Mutational analysis of a minibinder against UPF0250 protein OLMES_4130

The target was the bacterial UPF0250 protein OLMES_4130.

Target sequence: MSQPEAPKIEFPCDYPIKIIGDAAPDFKDFVVRVLTKHAPDLDHGKITMNSSRNGKFLSVRVTIVATGKPQLEALFEDLKSSGRVHMVL

Starting binder sequence: QNLMDRLIGEAWGRRVRKLFKKEGSPEYEKIGKELEKSFAKATDDEMNNEINKAILEHKNKGILEKLLRAFADEFEKVLEEVSDEIDRMQ

Modelled complex:
Amino acid sequence: MSQPEAPKIEFPCDYPIKIIGDAAPDFKDFVVRVLTKHAPDLDHGKITMNSSRNGKFLSVRVTIVATGKPQLEALFEDLKSSGRVHMVL
Amino acid sequence: QNLMDRLIGEAWGRRVRKLFKKEGSPEYEKIGKELEKSFAKATDDEMNNEINKAILEHKNKGILEKLLRAFADEFEKVLEEVSDEIDRMQ
């Protein structure tokens, strides 16, 4: 009896994501706007923010519903194209 | 590769090697060494793409996914350390 290959990632799935960028008063609003465009099922009540020790950087943590690699790639490119985002993890 | 990218890649790469070494598996230690070498020469965008690809490929695959996510969580500390280092050069 042969053993099947382990299944590949299945979409849709919950996908935790962290967006790190330069601190600004509107950074969260900017990130949420982009996230809503690409993942409209976003639960705004579960978005958290962290500030770096010296206040230069902010991170937004959220779990989205990922629907496929093309969606994730478009989201990452949209975030990074602003010039405000250092990493999307 | 600008100075900030190089310093990030070096610091982040050292953290990934240390994190993977702590698992005590030769296999994971090897992965950590390979990532460290890759990050030392990568731009921020290349590092970002490599990590996101790895997380996606290993989603729901136990300890390796957890290691990759723990490593990604270290980035905020790396960014702050490098930013402080650059400020001291001025």
């Amino acid at each position: 009896m042969s053993q099947p290959e382990a299944p590949k990632i299945e979409f849709p799935c919950d996908y935790p994501i962290k967006i790190i960028g330069d601190a600004a008063p509107d950074f969260k609003d900017f990130v949420v706007r982009v996230l809503t465009k690409h993942a409209p099922d976003l639960d705004h009540g579960k978005i958290t923010m962290n500030s770096s020790r010296n206040g230069k950087f902010l991170s937004v943590r959220v779990t989205i519903v990922a629907t496929g690699k093309p969606q994730l790639e478009a989201l990452f490119e949209d975030l990074k194209s602003s010039g405000r985002v250092h990493m999307v993890l | 590769q600008n100075l900030m990218d190089r310093l990030i890649g070096e610091a982040w790469g050292r953290r990934v090697r240390k994190l993977f070494k702590k698992e005590g598996s030769p296999e994971y230690e090897k992965i950590g060494k390979e990532l460290e070498k890759s990050f030392a020469k990568a731009t921020d965008d290349e590092m970002n793409n490599e990590i996101n690809k790895a997380i996606l490929e290993h989603k729901n695959k136990g300890i390796l996914e957890k290691l990759l996510r723990a490593f990604a969580d270290e980035f905020e500390k790396v960014l702050e350390e490098v930013s402080d280092e650059i400020d001291r050069m001025q």

Every structure and binding outcome described here came from computation rather than experimental measurement.

1. The predicted outcome of D44I+H58L was a large gain in binding over the starting design. In binder helix 3, D44 had rested against target M87, whereas I44 only grazed H86 and M87. Binder loop position 58 made no lasting contact in either form. Elsewhere, binder L64 and E65 took over packing against target I9 and P16 from binder K59 and R69. Removing a charge beside methionine may have helped, but neither mutation was tested alone. This candidate became the reference.

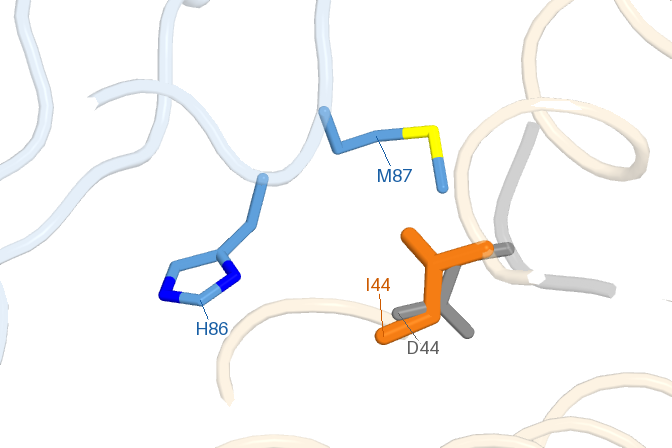
Binder mutation D44I beside target H86 and M87, with the old side chain in gray, the new one in orange and target residues in blue. Dashes in these pictures mark polar contacts in a single prediction; the description keeps to bonds found in a majority of the models.

2. N52S was modelled as probably indistinguishable from the reference. In binder helix 3, N52 had packed against target F76 and hydrogen-bonded to the V88 backbone, while the shorter serine only brushed F76, V88 and L89. That hydrogen bond appeared dispensable by itself, and the reference was retained.

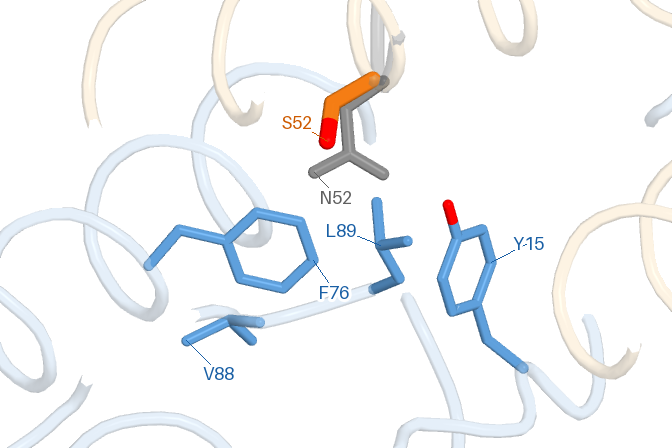
Binder mutation N52S with target Y15, F76, V88 and L89.

3. The N48L+N52Y candidate was predicted to bind less strongly than the reference and was set aside. These binder helix 3 positions still met target M87 and F76, respectively, but both lost their hydrogen bonds to the target V88 backbone. Leaving that stretch of strand without either polar partner may have been costly, as may the bulk of tyrosine.

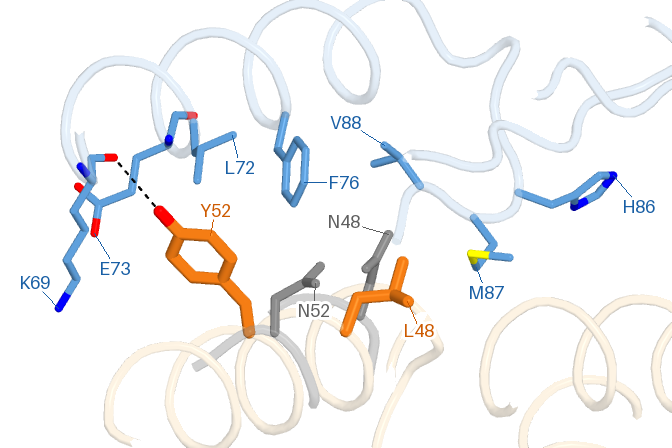
Binder mutations N48L+N52Y with target residues including F76, M87 and V88.

4. E65F+F71M resulted in a computed gain in binding and became the new reference. In binder helix 4, E65 had touched target P16, and phenylalanine covered both P16 and I9. Binder position 71 remained at the fringe of target L89, against which binder I51 now packed. An aromatic ring plausibly suited the nonpolar I9 and P16 patch better than a carboxylate, although its contribution was not isolated.

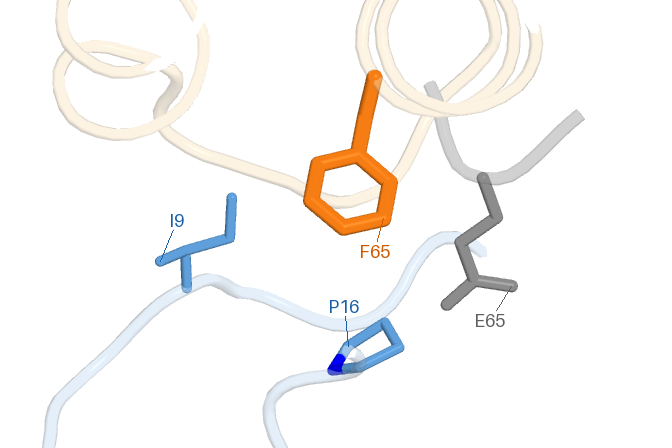
Binder mutation E65F near target I9 and P16, with the old binder superimposed on the new pose.

5. D45L+F75L was flagged by the predictions as probably much looser than the reference and was not kept. In binder helix 3, L45 still lay against target K80 but could not form the salt bridge made by aspartate. In helix 4, L75 retained the phenylalanine's contacts with target I20 and M87 but lost H86, as did binder L79. The missing charge pair, the smaller nonpolar surface or both could have been responsible.

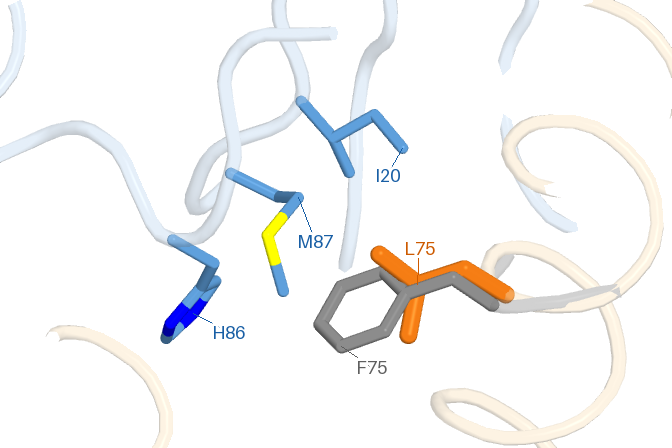
Binder mutation F75L with target I20, H86 and M87.

6. The A72I candidate was expected to bind far less strongly than the reference, so alanine stayed. Both side chains at this binder helix 4 position contacted target K18 and L89. With isoleucine, however, binder F65 lost target I9, and binder F75 and L79 lost target H86. Losses on either side of the mutation suggested that a larger, β-branched residue kept the helix from seating closely on the target's strands.

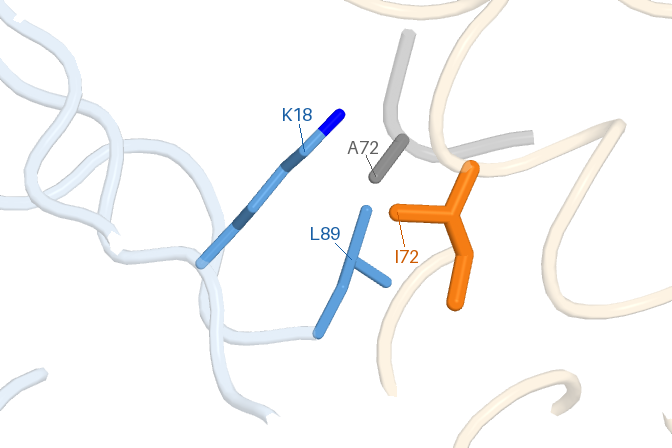
Binder mutation A72I with target K18 and L89.

7. The modelled outcome of K61E+E76M, both in binder helix 4, was a loss of binding. E61 gave up the lysine's contact with target I9. Binder E76 had formed salt bridges with target K18 and R61 and a hydrogen bond to S59; methionine instead lay against target I20, S51, S52 and F57 through S59. The pose shifted, and binder D45 lost its salt bridge to target K80. Broader packing apparently did not compensate, and the reference stood.

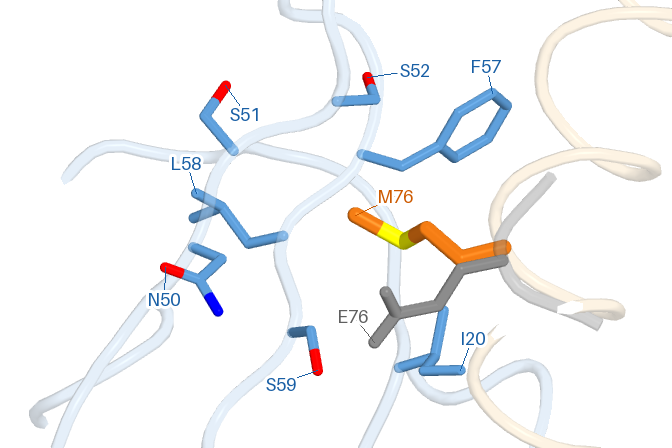
Binder mutation E76M with target I20, N50 through S52, and F57 through S59.

8. L56S+E76D was predicted to be much looser than the reference and was discarded. In binder helix 3, L56 had leaned on target K69, whereas serine only skimmed I9, Y15 and K69. Binder D76 preserved the salt bridges to target K18 and R61 but lost the I20 contact and S59 hydrogen bond. Reach may therefore have mattered alongside charge at position 76, although removing the leucine could also have explained the decline.

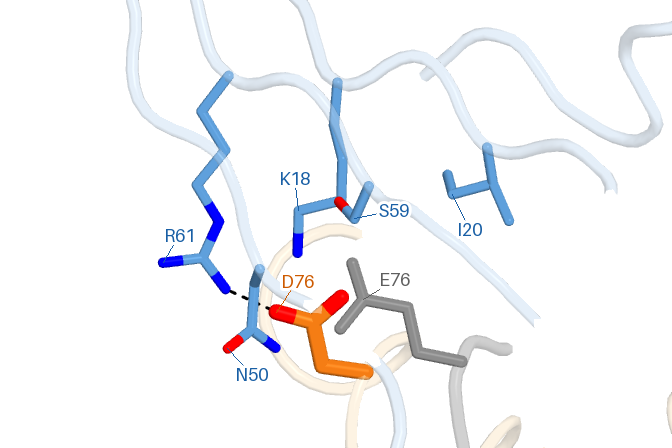
Binder mutation E76D with target K18, I20, N50, S59 and R61.

9. The N60S+F65L candidate was computed to bind less strongly than the reference and was not adopted. Binder loop residue N60 had made only faint contact with target A6 and P7, and serine made none that persisted. In helix 4, L65 no longer engaged target I9 and P16. This was consistent with the patch favoring the long reach and broad face of phenylalanine, though the loop mutation may have contributed.

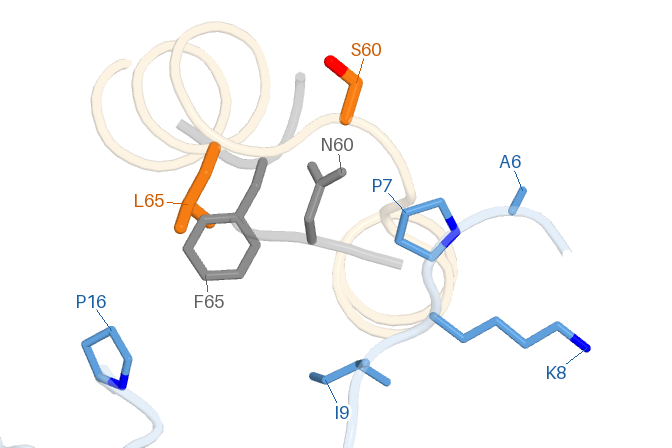
Binder mutations N60S+F65L with target A6, P7, K8, I9 and P16.

10. L56P+A72M led to a predicted loss of binding, leaving the reference unchanged. Binder P56 lost the leucine's packing against target K69 and only grazed I9 and Y15. Binder M72 extended beyond the alanine's partners, target K18 and L89, to I20, M87 and V88, yet the pair brought no net benefit. Proline may have distorted helix 3, or methionine may have crowded helix 4 against the target.

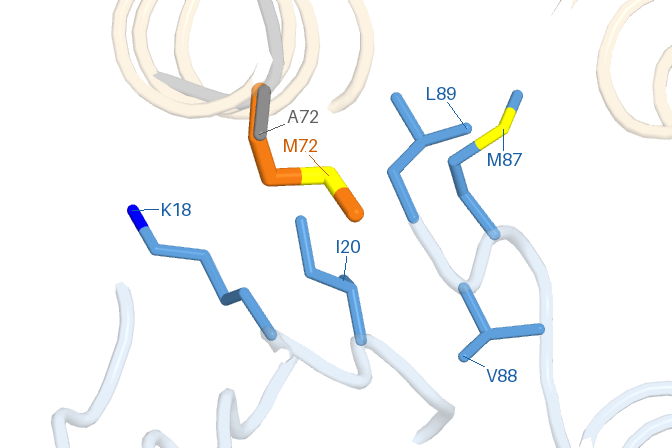
Binder mutation A72M with target K18, I20, M87, V88 and L89.

11. I51A was modelled as probably tighter than the reference and was carried forward. Shortening this binder helix 3 residue reduced its packing against target L89 to a light touch. In exchange, binder L68 settled onto target Y15 and L89, and binder E57 formed a salt bridge with target K69. The smaller side chain seemed to allow a better fit for the surrounding helices.

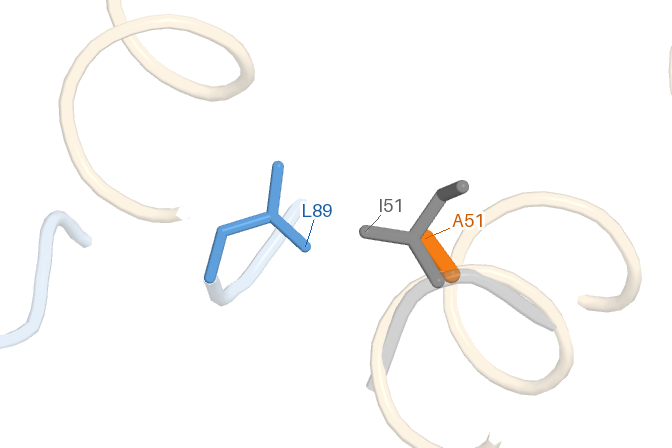
Binder mutation I51A beside target L89.

12. The N48S candidate was expected to bind about as strongly as the new reference and was not retained. In binder helix 3, serine kept the contact with target M87 but lost the asparagine's packing and backbone hydrogen bond at V88. A new hydrogen bond to target K80 may have offset this, as may the remaining link from binder N52 to V88.

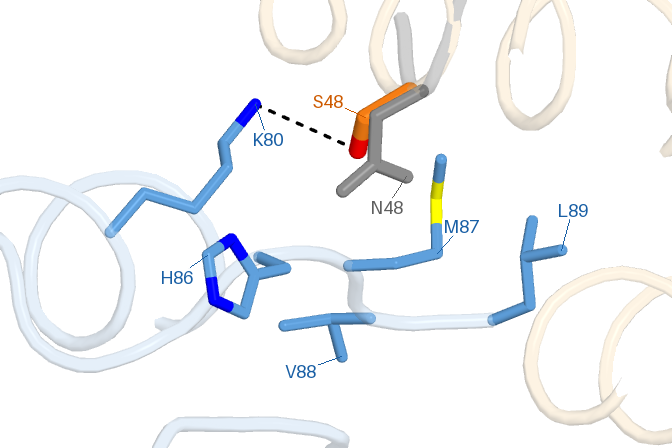
Binder mutation N48S with target K80 and H86 through L89.

13. The computed outcome of N52I+E80Q was no real change in binding, and the reference was kept. Binder I52 lost the hydrogen bond to the target V88 backbone but packed against L89 as well as F76. In helix 4, Q80 preserved the glutamate's contacts with target S52 and R53, including the R53 backbone hydrogen bond, while losing N54. A charge at position 80 thus appeared unnecessary, unless the mutations offset each other.

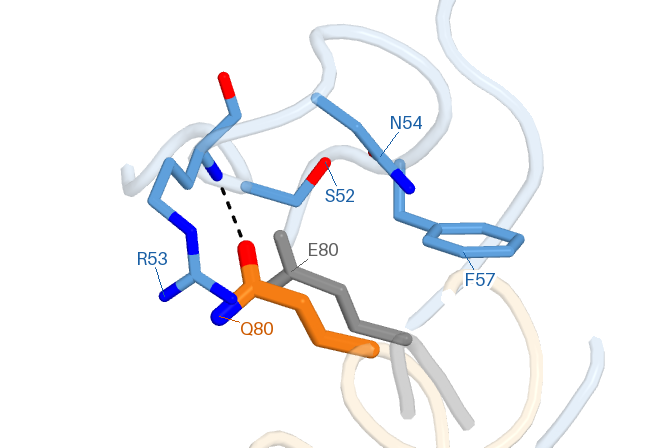
Binder mutation E80Q with target S52, R53, N54 and F57.

14. L64A emerged from the predictions as probably indistinguishable from the reference, which stayed in place. Alanine at this binder helix 4 position still contacted target I9, suggesting that the full leucine side chain was not required. The salt bridge between binder E57 and target K69 disappeared without evident cost.

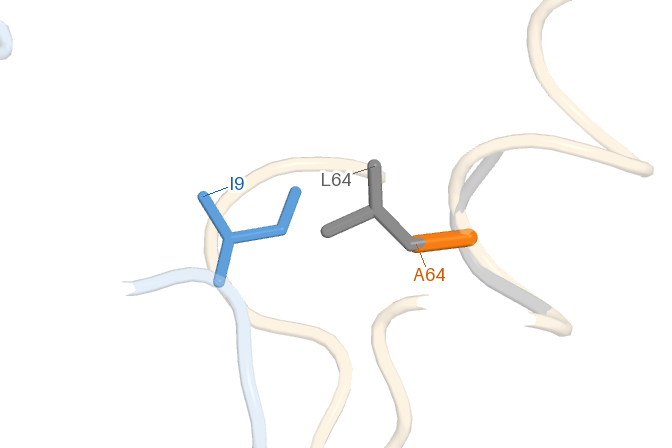
Binder mutation L64A beside target I9.

15. The L68K+R69K candidate was predicted to bind about as strongly as the reference and was not taken further. In binder helix 4, K68 maintained the leucine's packing against target Y15 and L89, presumably through its aliphatic stem, and added a hydrogen bond to the P16 backbone. Binder R69 had sat near the similarly charged target R61, whereas K69 had no stable partner. Any benefit may have been balanced by binder F75 losing target I20.

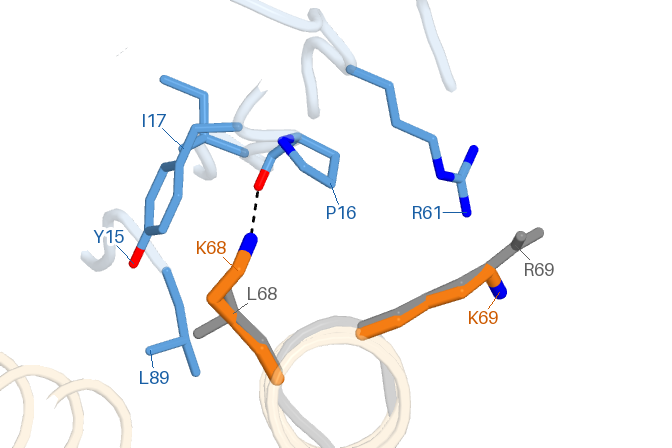
Binder mutations L68K+R69K with target Y15, P16, I17, R61 and L89.

16. M71W+D73N, both in binder helix 4, produced a large loss of modelled binding and was rejected. Tryptophan, like methionine, scarcely reached target L89. N73 replaced the aspartate's salt bridges to target K18 and R61 with hydrogen bonds, and binder K61 lost its hold on target P7 and I9. Neutralizing an acid that faced basic residues was a likely cause, though the bulky tryptophan could also have disturbed the binder.

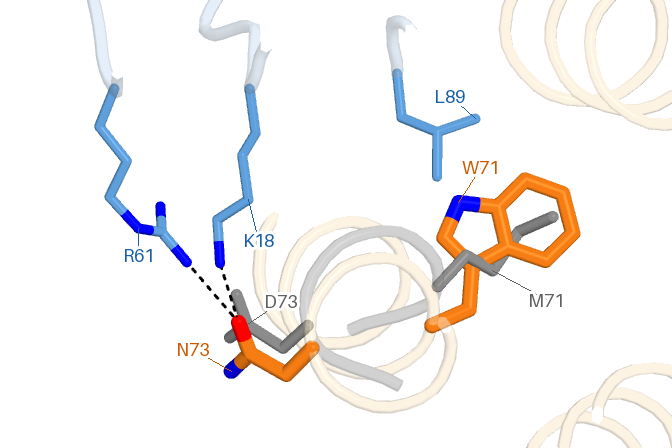
Binder mutations M71W+D73N with target K18, R61 and L89.

17. K59G+G62K was computed to be essentially level with the reference and did not replace it. Binder loop residue K59 had only brushed target A6, P7 and K8, and glycine remained marginally in touch with P7 and K8. Position 62 in binder helix 4 had no persistent contact before or after, so both sites appeared peripheral.

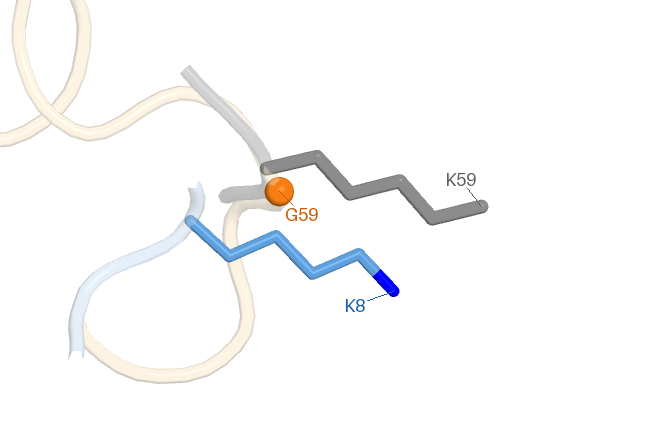
Binder mutation K59G near target K8.

18. The E80D+S83D candidate was expected to bind less strongly than the reference and was dropped. In binder helix 4, D80 gained a salt bridge with target R53 but lost the glutamate's contacts with S52 and N54. Binder S83 had hydrogen-bonded to target K56 and touched F57; aspartate kept F57 and bonded to S52 and the backbone of N54 through K56. These local contacts did not explain the decline. More distant losses, including binder F75 with target H86 and binder E76 with target N50, may have outweighed them.

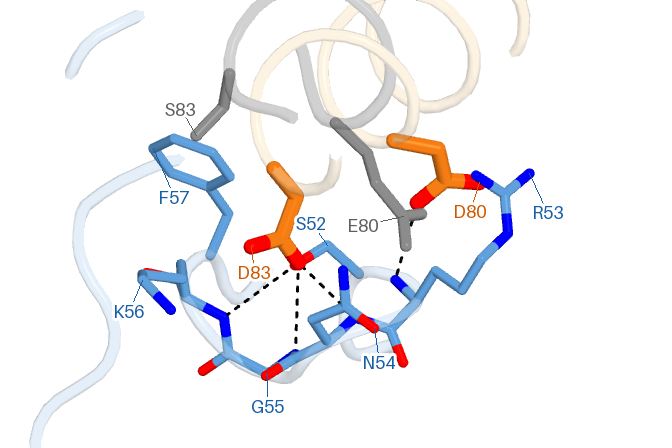
Binder mutations E80D+S83D with target S52 through F57, with the old binder superimposed on the new pose.

The best design overall was candidate 11, which carried D44I+I51A+H58L+E65F+F71M. It was predicted to bind far better than the starting design, and its interface was modelled with confidence.

Final binder sequence: QNLMDRLIGEAWGRRVRKLFKKEGSPEYEKIGKELEKSFAKATIDEMNNEANKAILELKNKGILFKLLRAMADEFEKVLEEVSDEIDRMQ

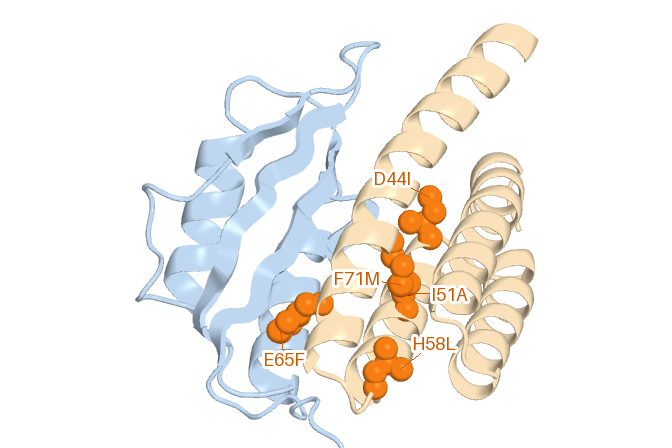
The final complex, with the target in pale blue, the binder in pale orange and side chains that differ from the start as orange spheres.

Taken together, the predictions favored an interface carried by binder helices 3 and 4, although many preferences were inferred from paired mutations. The nonpolar surfaces appeared to suit aromatic side chains, with binder F65 over target I9, Y15 and P16, and binder F75 over target I20, H86 and M87. The basic residues appeared to suit acids, with binder D73 and E76 at the target K18 and R61 patch and binder D45 opposite target K80. Binder N48 and N52 supplied polar partners for the target V88 backbone, while binder E80 and S83 engaged the target loop from S52 to K56. The clearest evidence, from single mutations, favored alanine over isoleucine at binder positions 51 and 72, beside target L89. Binder I44 and L58 were favored as a pair despite little direct contact.

The predictions tolerated the substitutions tried at binder positions 59, 62, 64, 68 and 69. They argued against adding bulk at 72, reducing either phenylalanine to leucine, neutralizing the acids at 45, 73 or 76, and removing both hydrogen bonds to the target V88 backbone together. Candidates with serine or proline at binder position 56, or aspartate at 76 or at both 80 and 83, were also disfavored.